Scientist: The target is a gamma-glutamylcyclotransferase AIG2-like domain-containing protein from Oceanospirillaceae: MEGDYLFVYGSLRPAARGTGNISGADRARELLTEDRHEGAATLPGQLISLGLYPGWLAPERVSDSLSSIAVQGDIYRVDDSILAYLDVYEGCSVSCPPPHEYRRRKAKAKTLSDSEFDVWVYEYIGFEAGISRRYRKVPSNDWLKM

The starting minibinder is: MDAELERRLDEIYERVRDNKHARQAFFRFSYALYGGDASEADYRRIYSAQRAELIELGDEERLPVLNELLEVALEFRARQ

All structures and outcomes here are computed predictions, so real binding may differ.

Binder F27 rests against target E101, I131 and R133, while binder R77 makes no steady contact. Can F27->Y/R77->Q out-bind the starting design?

Colleague: No, it is predicted to roughly tie, so the start remains the current lead. Tyrosine keeps the same partners, suggesting its hydroxyl adds little. Binder Q24 and R28 each lose a hydrogen bond.

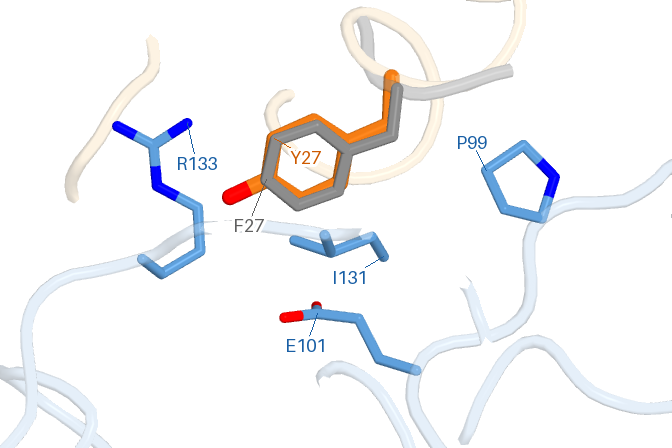
F27->Y near target E101, I131 and R133, with the old side chain gray, the new orange and target residues blue. Throughout, dashed lines are the polar contacts of just the one model drawn; the text goes by what most predictions agree on, which may be fewer bonds.

Scientist: Binder R28 hydrogen-bonds to the backbone of target G91, P97 and P99 and lies against those prolines. Does R28->M reduce affinity?

Colleague: Yes, predicted affinity falls sharply, and the binder cannot be placed reliably. Methionine's side chain donates no hydrogen bonds, which probably leaves this target loop unanchored.

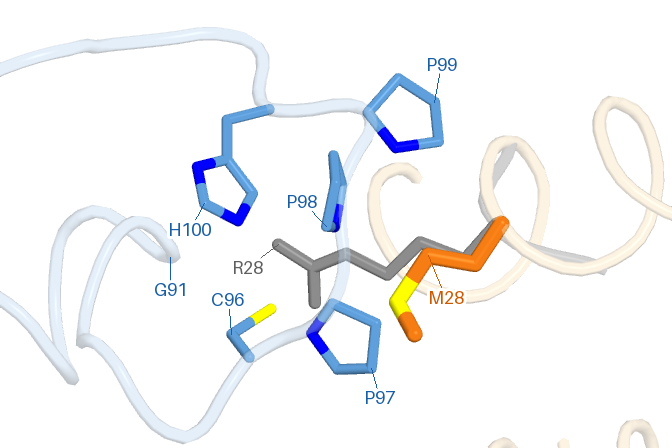
R28->M beside target G91, P97 and P99.

Scientist: Binder Q24 hydrogen-bonds to target E101 and the E90 backbone. Binder L57 touches target G24, Y85, V88 and Y89. Is Q24->N/F27->Y/L57->S predicted to strengthen or weaken binding?

Colleague: To weaken it greatly, with no dependable binding mode. Asparagine may be too short and serine too small and polar, but their effects aren't separated.

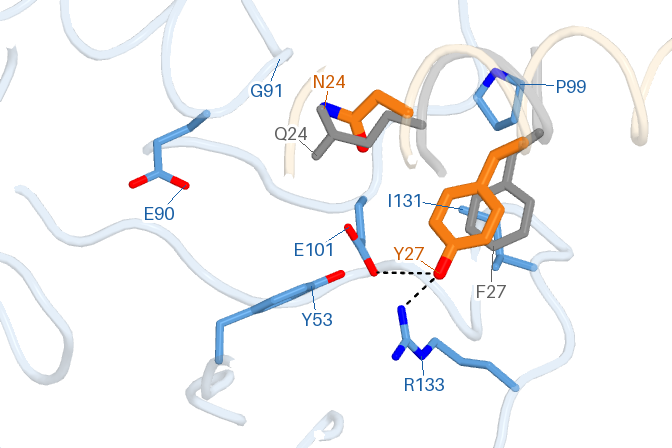
F27->Y and Q24->N near target E90, E101 and I131.

Scientist: Binder K20 forms a salt bridge with target E90, and binder I46 touches target P97. Does K20->F/F27->S/R28->V/I46->L hurt binding?

Colleague: Yes, predicted binding suffers badly, and the placement is uncertain. Losing the arginine could suffice, though removing the lysine's charge may also matter.

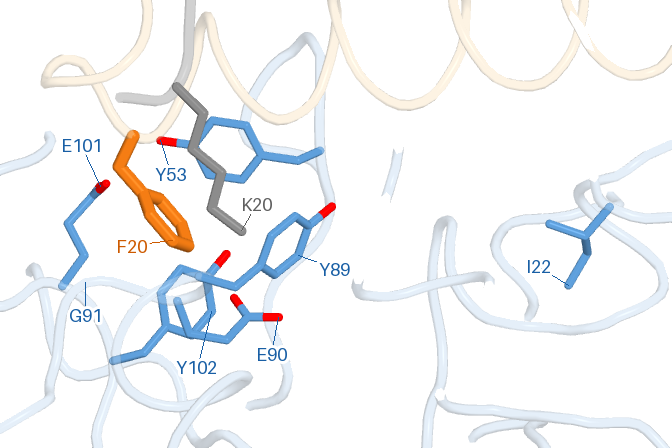
K20->F among target I22, Y53, E90 and Y102.

Scientist: F27->Y/L57->Q again replaces the leucine facing target Y85, V88 and Y89. Does it bind more tightly or more loosely than the current lead?

Colleague: More loosely in the prediction, without a clear docking position. Since the tyrosine is tolerated in the first variant, polar glutamine probably suits this hydrophobic patch poorly.

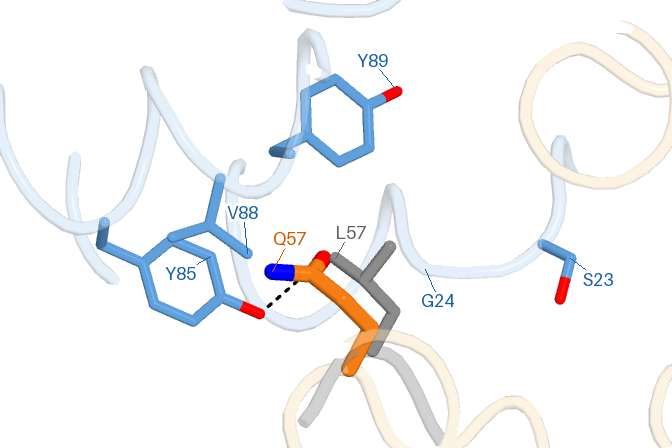
L57->Q beside target Y85, V88 and Y89.

Scientist: Binder E53 lies against target V88 and C96. Can E53->I out-bind the current lead?

Colleague: Yes, it is predicted to, and it becomes the lead. Isoleucine retains only the contact with target C96, and binder I46 eases off target P97. Contacts don't explain the gain, though removing a charge from nonpolar surroundings may help.

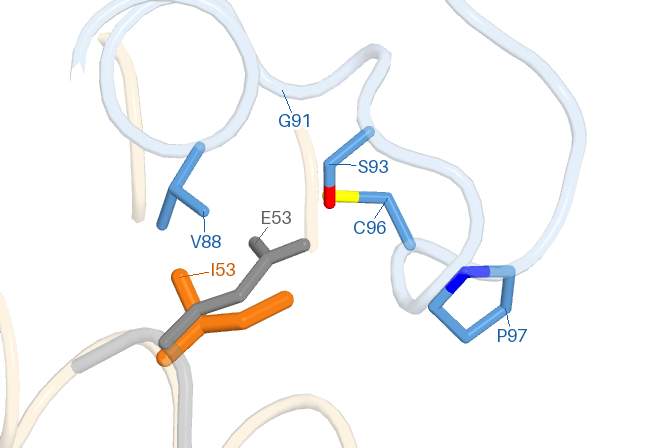
E53->I near target V88 and C96.

Scientist: Binder D10 has no steady partner. Binder F27 now touches target I131, binder I46 grazes target P97, and binder E56 meets target V88. Does D10->E/F27->Y/I46->L/E56->M reduce affinity?

Colleague: No, predicted affinity rises, and all four mutations carry forward. The tyrosine adds target E101, and the leucine settles against target P97. The methionine covers target Y85 and V88, its backbone hydrogen-bonding to target R27, while binder E10 stays unengaged. Better nonpolar packing plausibly helps, but no single mutation can take credit.

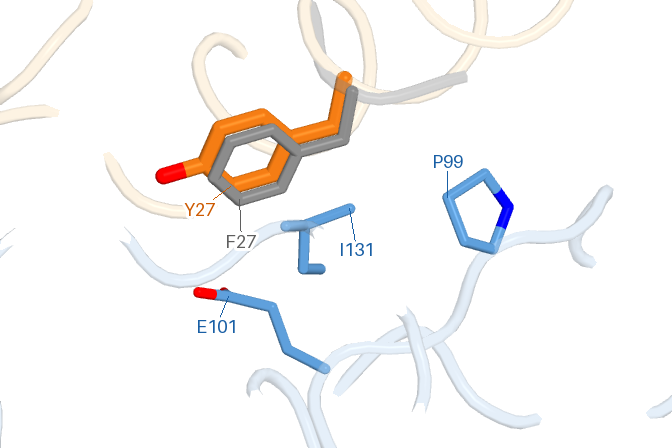
F27->Y beside target P99, E101 and I131.

Scientist: Binder D18, in a loop, touches target L52, and binder L46 meets target P97. Is D18->L/L46->F predicted to strengthen or weaken binding?

Colleague: To weaken it severely, leaving no trustworthy arrangement. Phenylalanine may crowd the proline, or the binder's loop may need its aspartate.

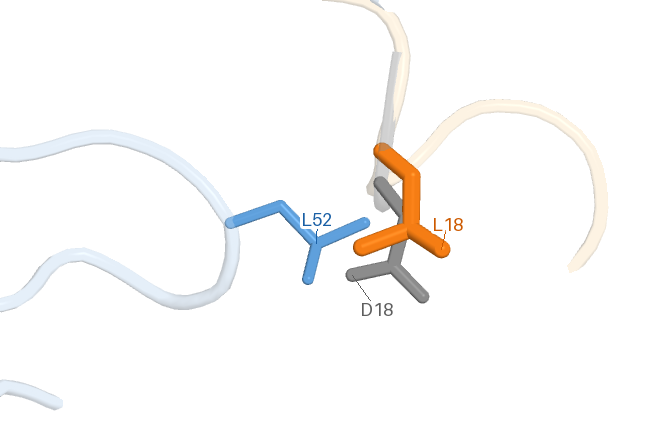
D18->L near target L52, with the variant laid onto the earlier design's pose.

Scientist: Binder R28 and Y31 both touch target P99, binder I53 meets target C96, and binder M56 covers target Y85 and V88. Does R28->F/Y31->W/I53->L/M56->R hurt binding?

Colleague: Yes, modelled binding is far worse, with no reliable fit. Phenylalanine cannot replace the arginine's hydrogen bonds, one likely cause among several.

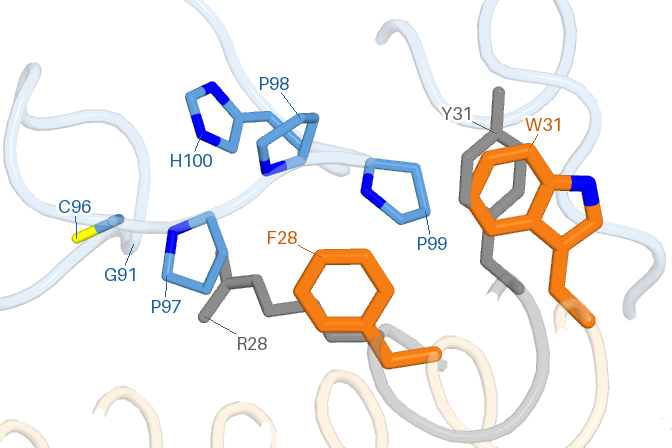
R28->F and Y31->W near target G91, P97 and P99.

Scientist: Binder Q24 and Y27 contact target E101, and binder D59 hydrogen-bonds to target S23. Does Q24->H/Y27->D/R28->F/D59->L bind more tightly or more loosely?

Colleague: Much more loosely, by prediction, and its position is unresolved. Several hydrogen-bonding groups change together, and the new aspartate may repel target E101.

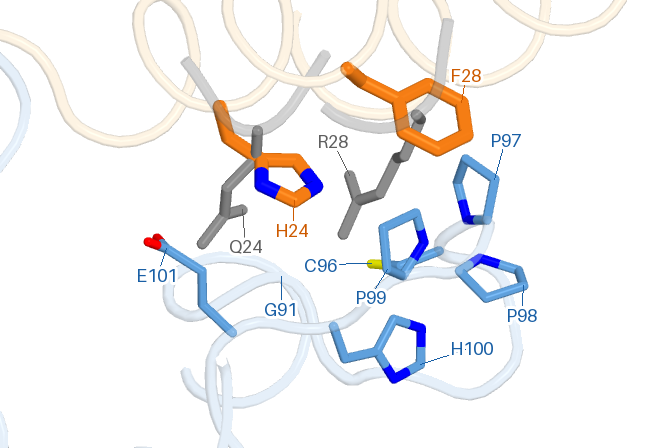
R28->F and Q24->H near target G91, P97 and E101.

Scientist: Binder Y31 leans on target P99, and binder Q50 only brushes target P97. Can Y31->S/Q50->N out-bind the current lead?

Colleague: Yes, it is expected to, and it takes over as lead. Both new residues keep those contacts, while binder R28 loses its contact with target P98 and its hydrogen bond to target P99. The contacts leave this improvement unexplained.

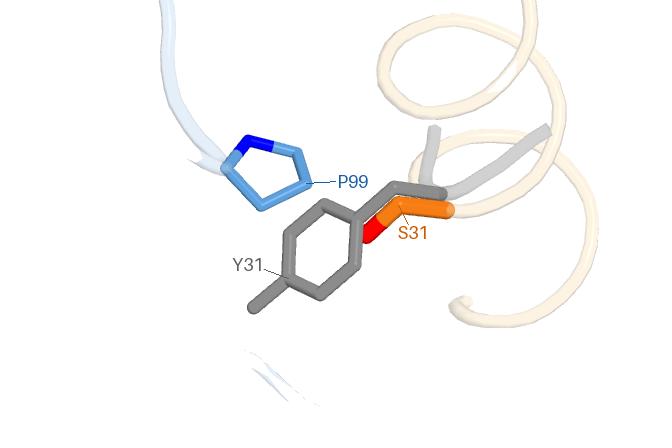
Y31->S beside target P99.

Scientist: Binder Y13 and E71 lack steady contacts. Binder L57 sits on target Y85, V88 and Y89, with a backbone hydrogen bond to target G24. Does Y13->W/L57->F/E71->A reduce affinity?

Colleague: No, computed affinity increases, making this the current lead. Tryptophan reaches target R133, as does binder Y27. Phenylalanine keeps the hydrophobic patch without the backbone bond, and alanine stays unengaged. Aromatic rings against the target's arginine and tyrosines may explain the joint gain.

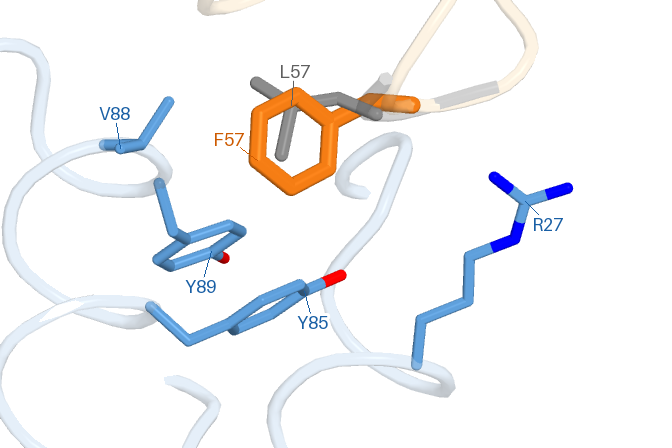
L57->F among target R27, Y85, V88 and Y89.

Scientist: Binder Q24 bonds to target E90 and E101, binder L46 touches target P97, and binder M56 and F57 cover the hydrophobic patch. Is Q24->N/L46->I/M56->E/F57->L predicted to strengthen or weaken binding?

Colleague: To weaken it greatly. Asparagine only skims target G91 and E101, isoleucine loses target P97, and glutamate keeps only target V88, though leucine still spans the patch. The shorter amide probably cannot reach its partners, and the three reversions may add to the loss.

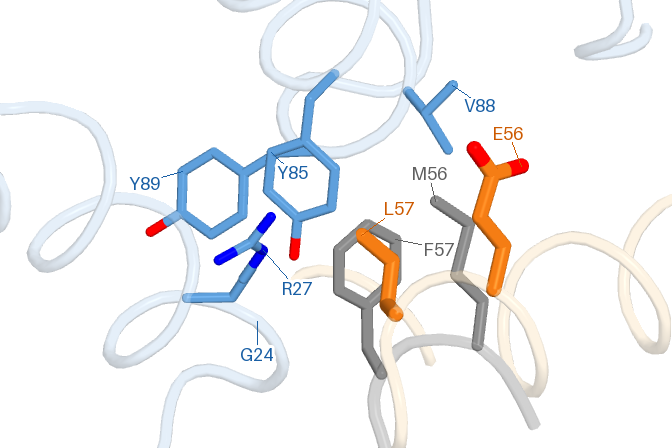
F57->L and M56->E near target R27, Y85, V88 and Y89.

Scientist: Binder N19 grazes target S23 and L52. Binder H21 and R23 hydrogen-bond to the backbones of target Y89 and L50, respectively. Does N19->M/H21->Y/R23->G hurt binding?

Colleague: Yes, the predicted damage is large. Tyrosine keeps the bond to target Y89, and methionine's backbone bonds to target R133, but glycine loses target L50 and Y53. Binder Q24 and Y27 lose contacts too, so flexible glycine may unsettle their shared helix.

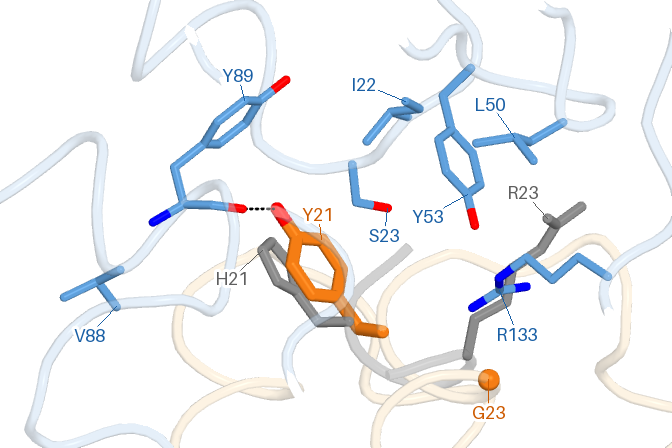
H21->Y and R23->G near target L50, Y53 and Y89.

Scientist: Binder E10 now forms a salt bridge with target R133, while binder R28 and S31 meet the proline-rich loop. Does E10->W/R28->W/S31->M bind more tightly or more loosely?

Colleague: Far more loosely in the prediction, with no convincing placement. Giving up both the salt bridge and the arginine's hydrogen bonds is a likely reason.

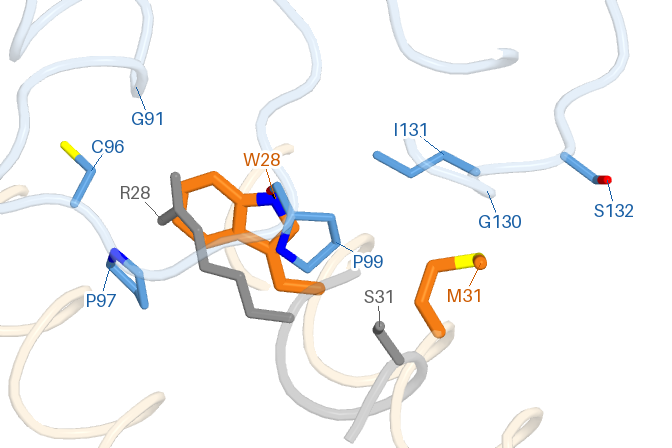
R28->W and S31->M near target G91, P97 and P99.

Scientist: Binder R23 contacts target L50 and Y53, and binder R28 and A49 touch target P97. Can R23->M/R28->T/A49->W out-bind the current lead?

Colleague: No, it is predicted to fall far short. Methionine keeps target Y53, threonine keeps target P97, and tryptophan spreads over target S95, C96 and P97. However, the hydrogen bonds from both arginines and binder Q24 vanish, and extra packing apparently cannot compensate.

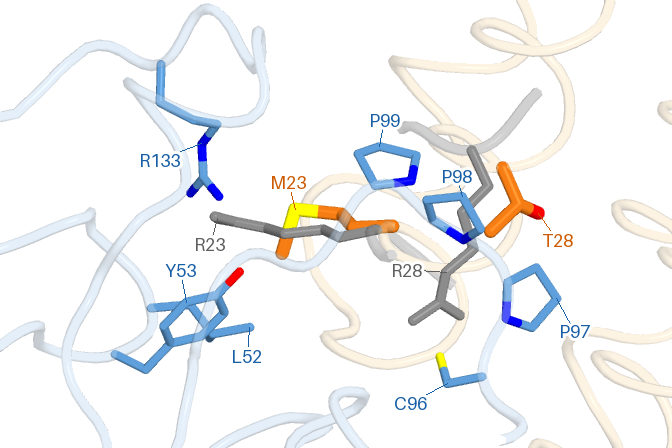
R28->T and R23->M near target Y53, P97 and P99.

Scientist: Binder W13 touches target R133, binder Q24 bonds to target E90 and E101, and binder D59 bonds to target S23. Does W13->Q/Q24->R/D59->S reduce affinity?

Colleague: Yes, predicted affinity drops steeply, although the arginine forms salt bridges with target E90 and E101. Glutamine loses target R133, serine scarcely reaches target S23, and binder H21 loses its bond to target Y89. Those losses may outweigh the new charge pairs.

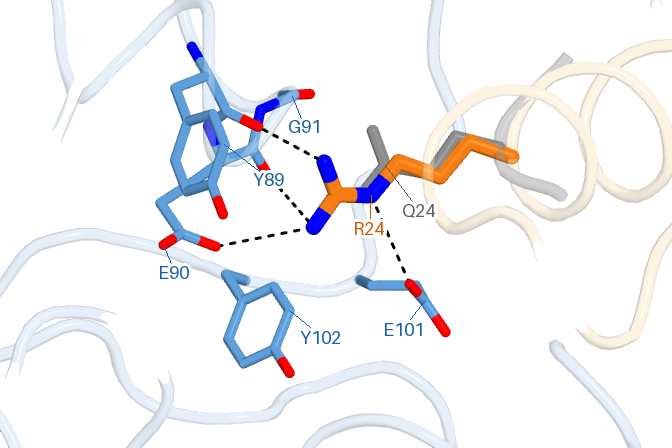
Q24->R among target Y89, E90, E101 and Y102.

Scientist: Which design is best overall?

Colleague: The lead carrying D10->E/Y13->W/F27->Y/Y31->S/I46->L/Q50->N/E53->I/E56->M/L57->F/E71->A, predicted to bind far better than the start: MDAELERRLEEIWERVRDNKHARQAFYRFSSALYGGDASEADYRRLYSANRAILIMFGDEERLPVLNELLAVALEFRARQ

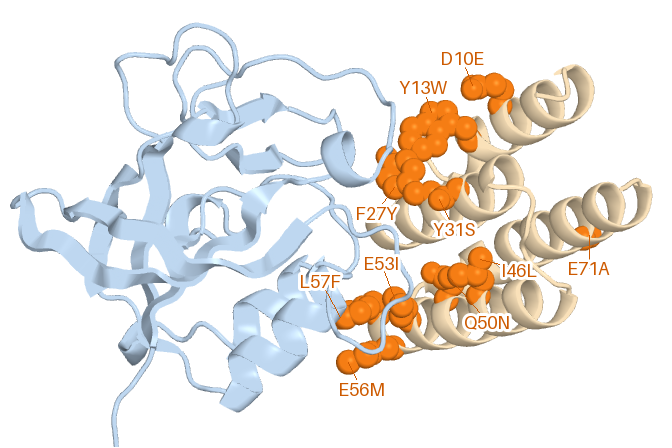
The final complex, with the target pale blue, the binder pale orange and side chains that differ from the start as orange spheres.

Scientist: What does this target want from a binder?

Colleague: The predictions favor a helix of polar anchors: binder R28 bonding to the target's G91 and P97 backbone, binder Q24 reaching target E90 and E101, and binder K20 pairing with target E90. Binder H21, R23 and D59 add hydrogen bonds. Of these, only R28 is tested alone.

Around them, the predictions favor nonpolar side chains: binder M56 and F57 on the target's Y85, V88 and Y89 patch, binder L46 on target P97, and isoleucine over glutamate at binder position 53. Target R133 appears well served by the binder's aromatic W13 and Y27 and acidic E10.

They disfavor replacing binder R28 or Q24, putting polar residues at binder position 57, and trading hydrogen bonds for bulk.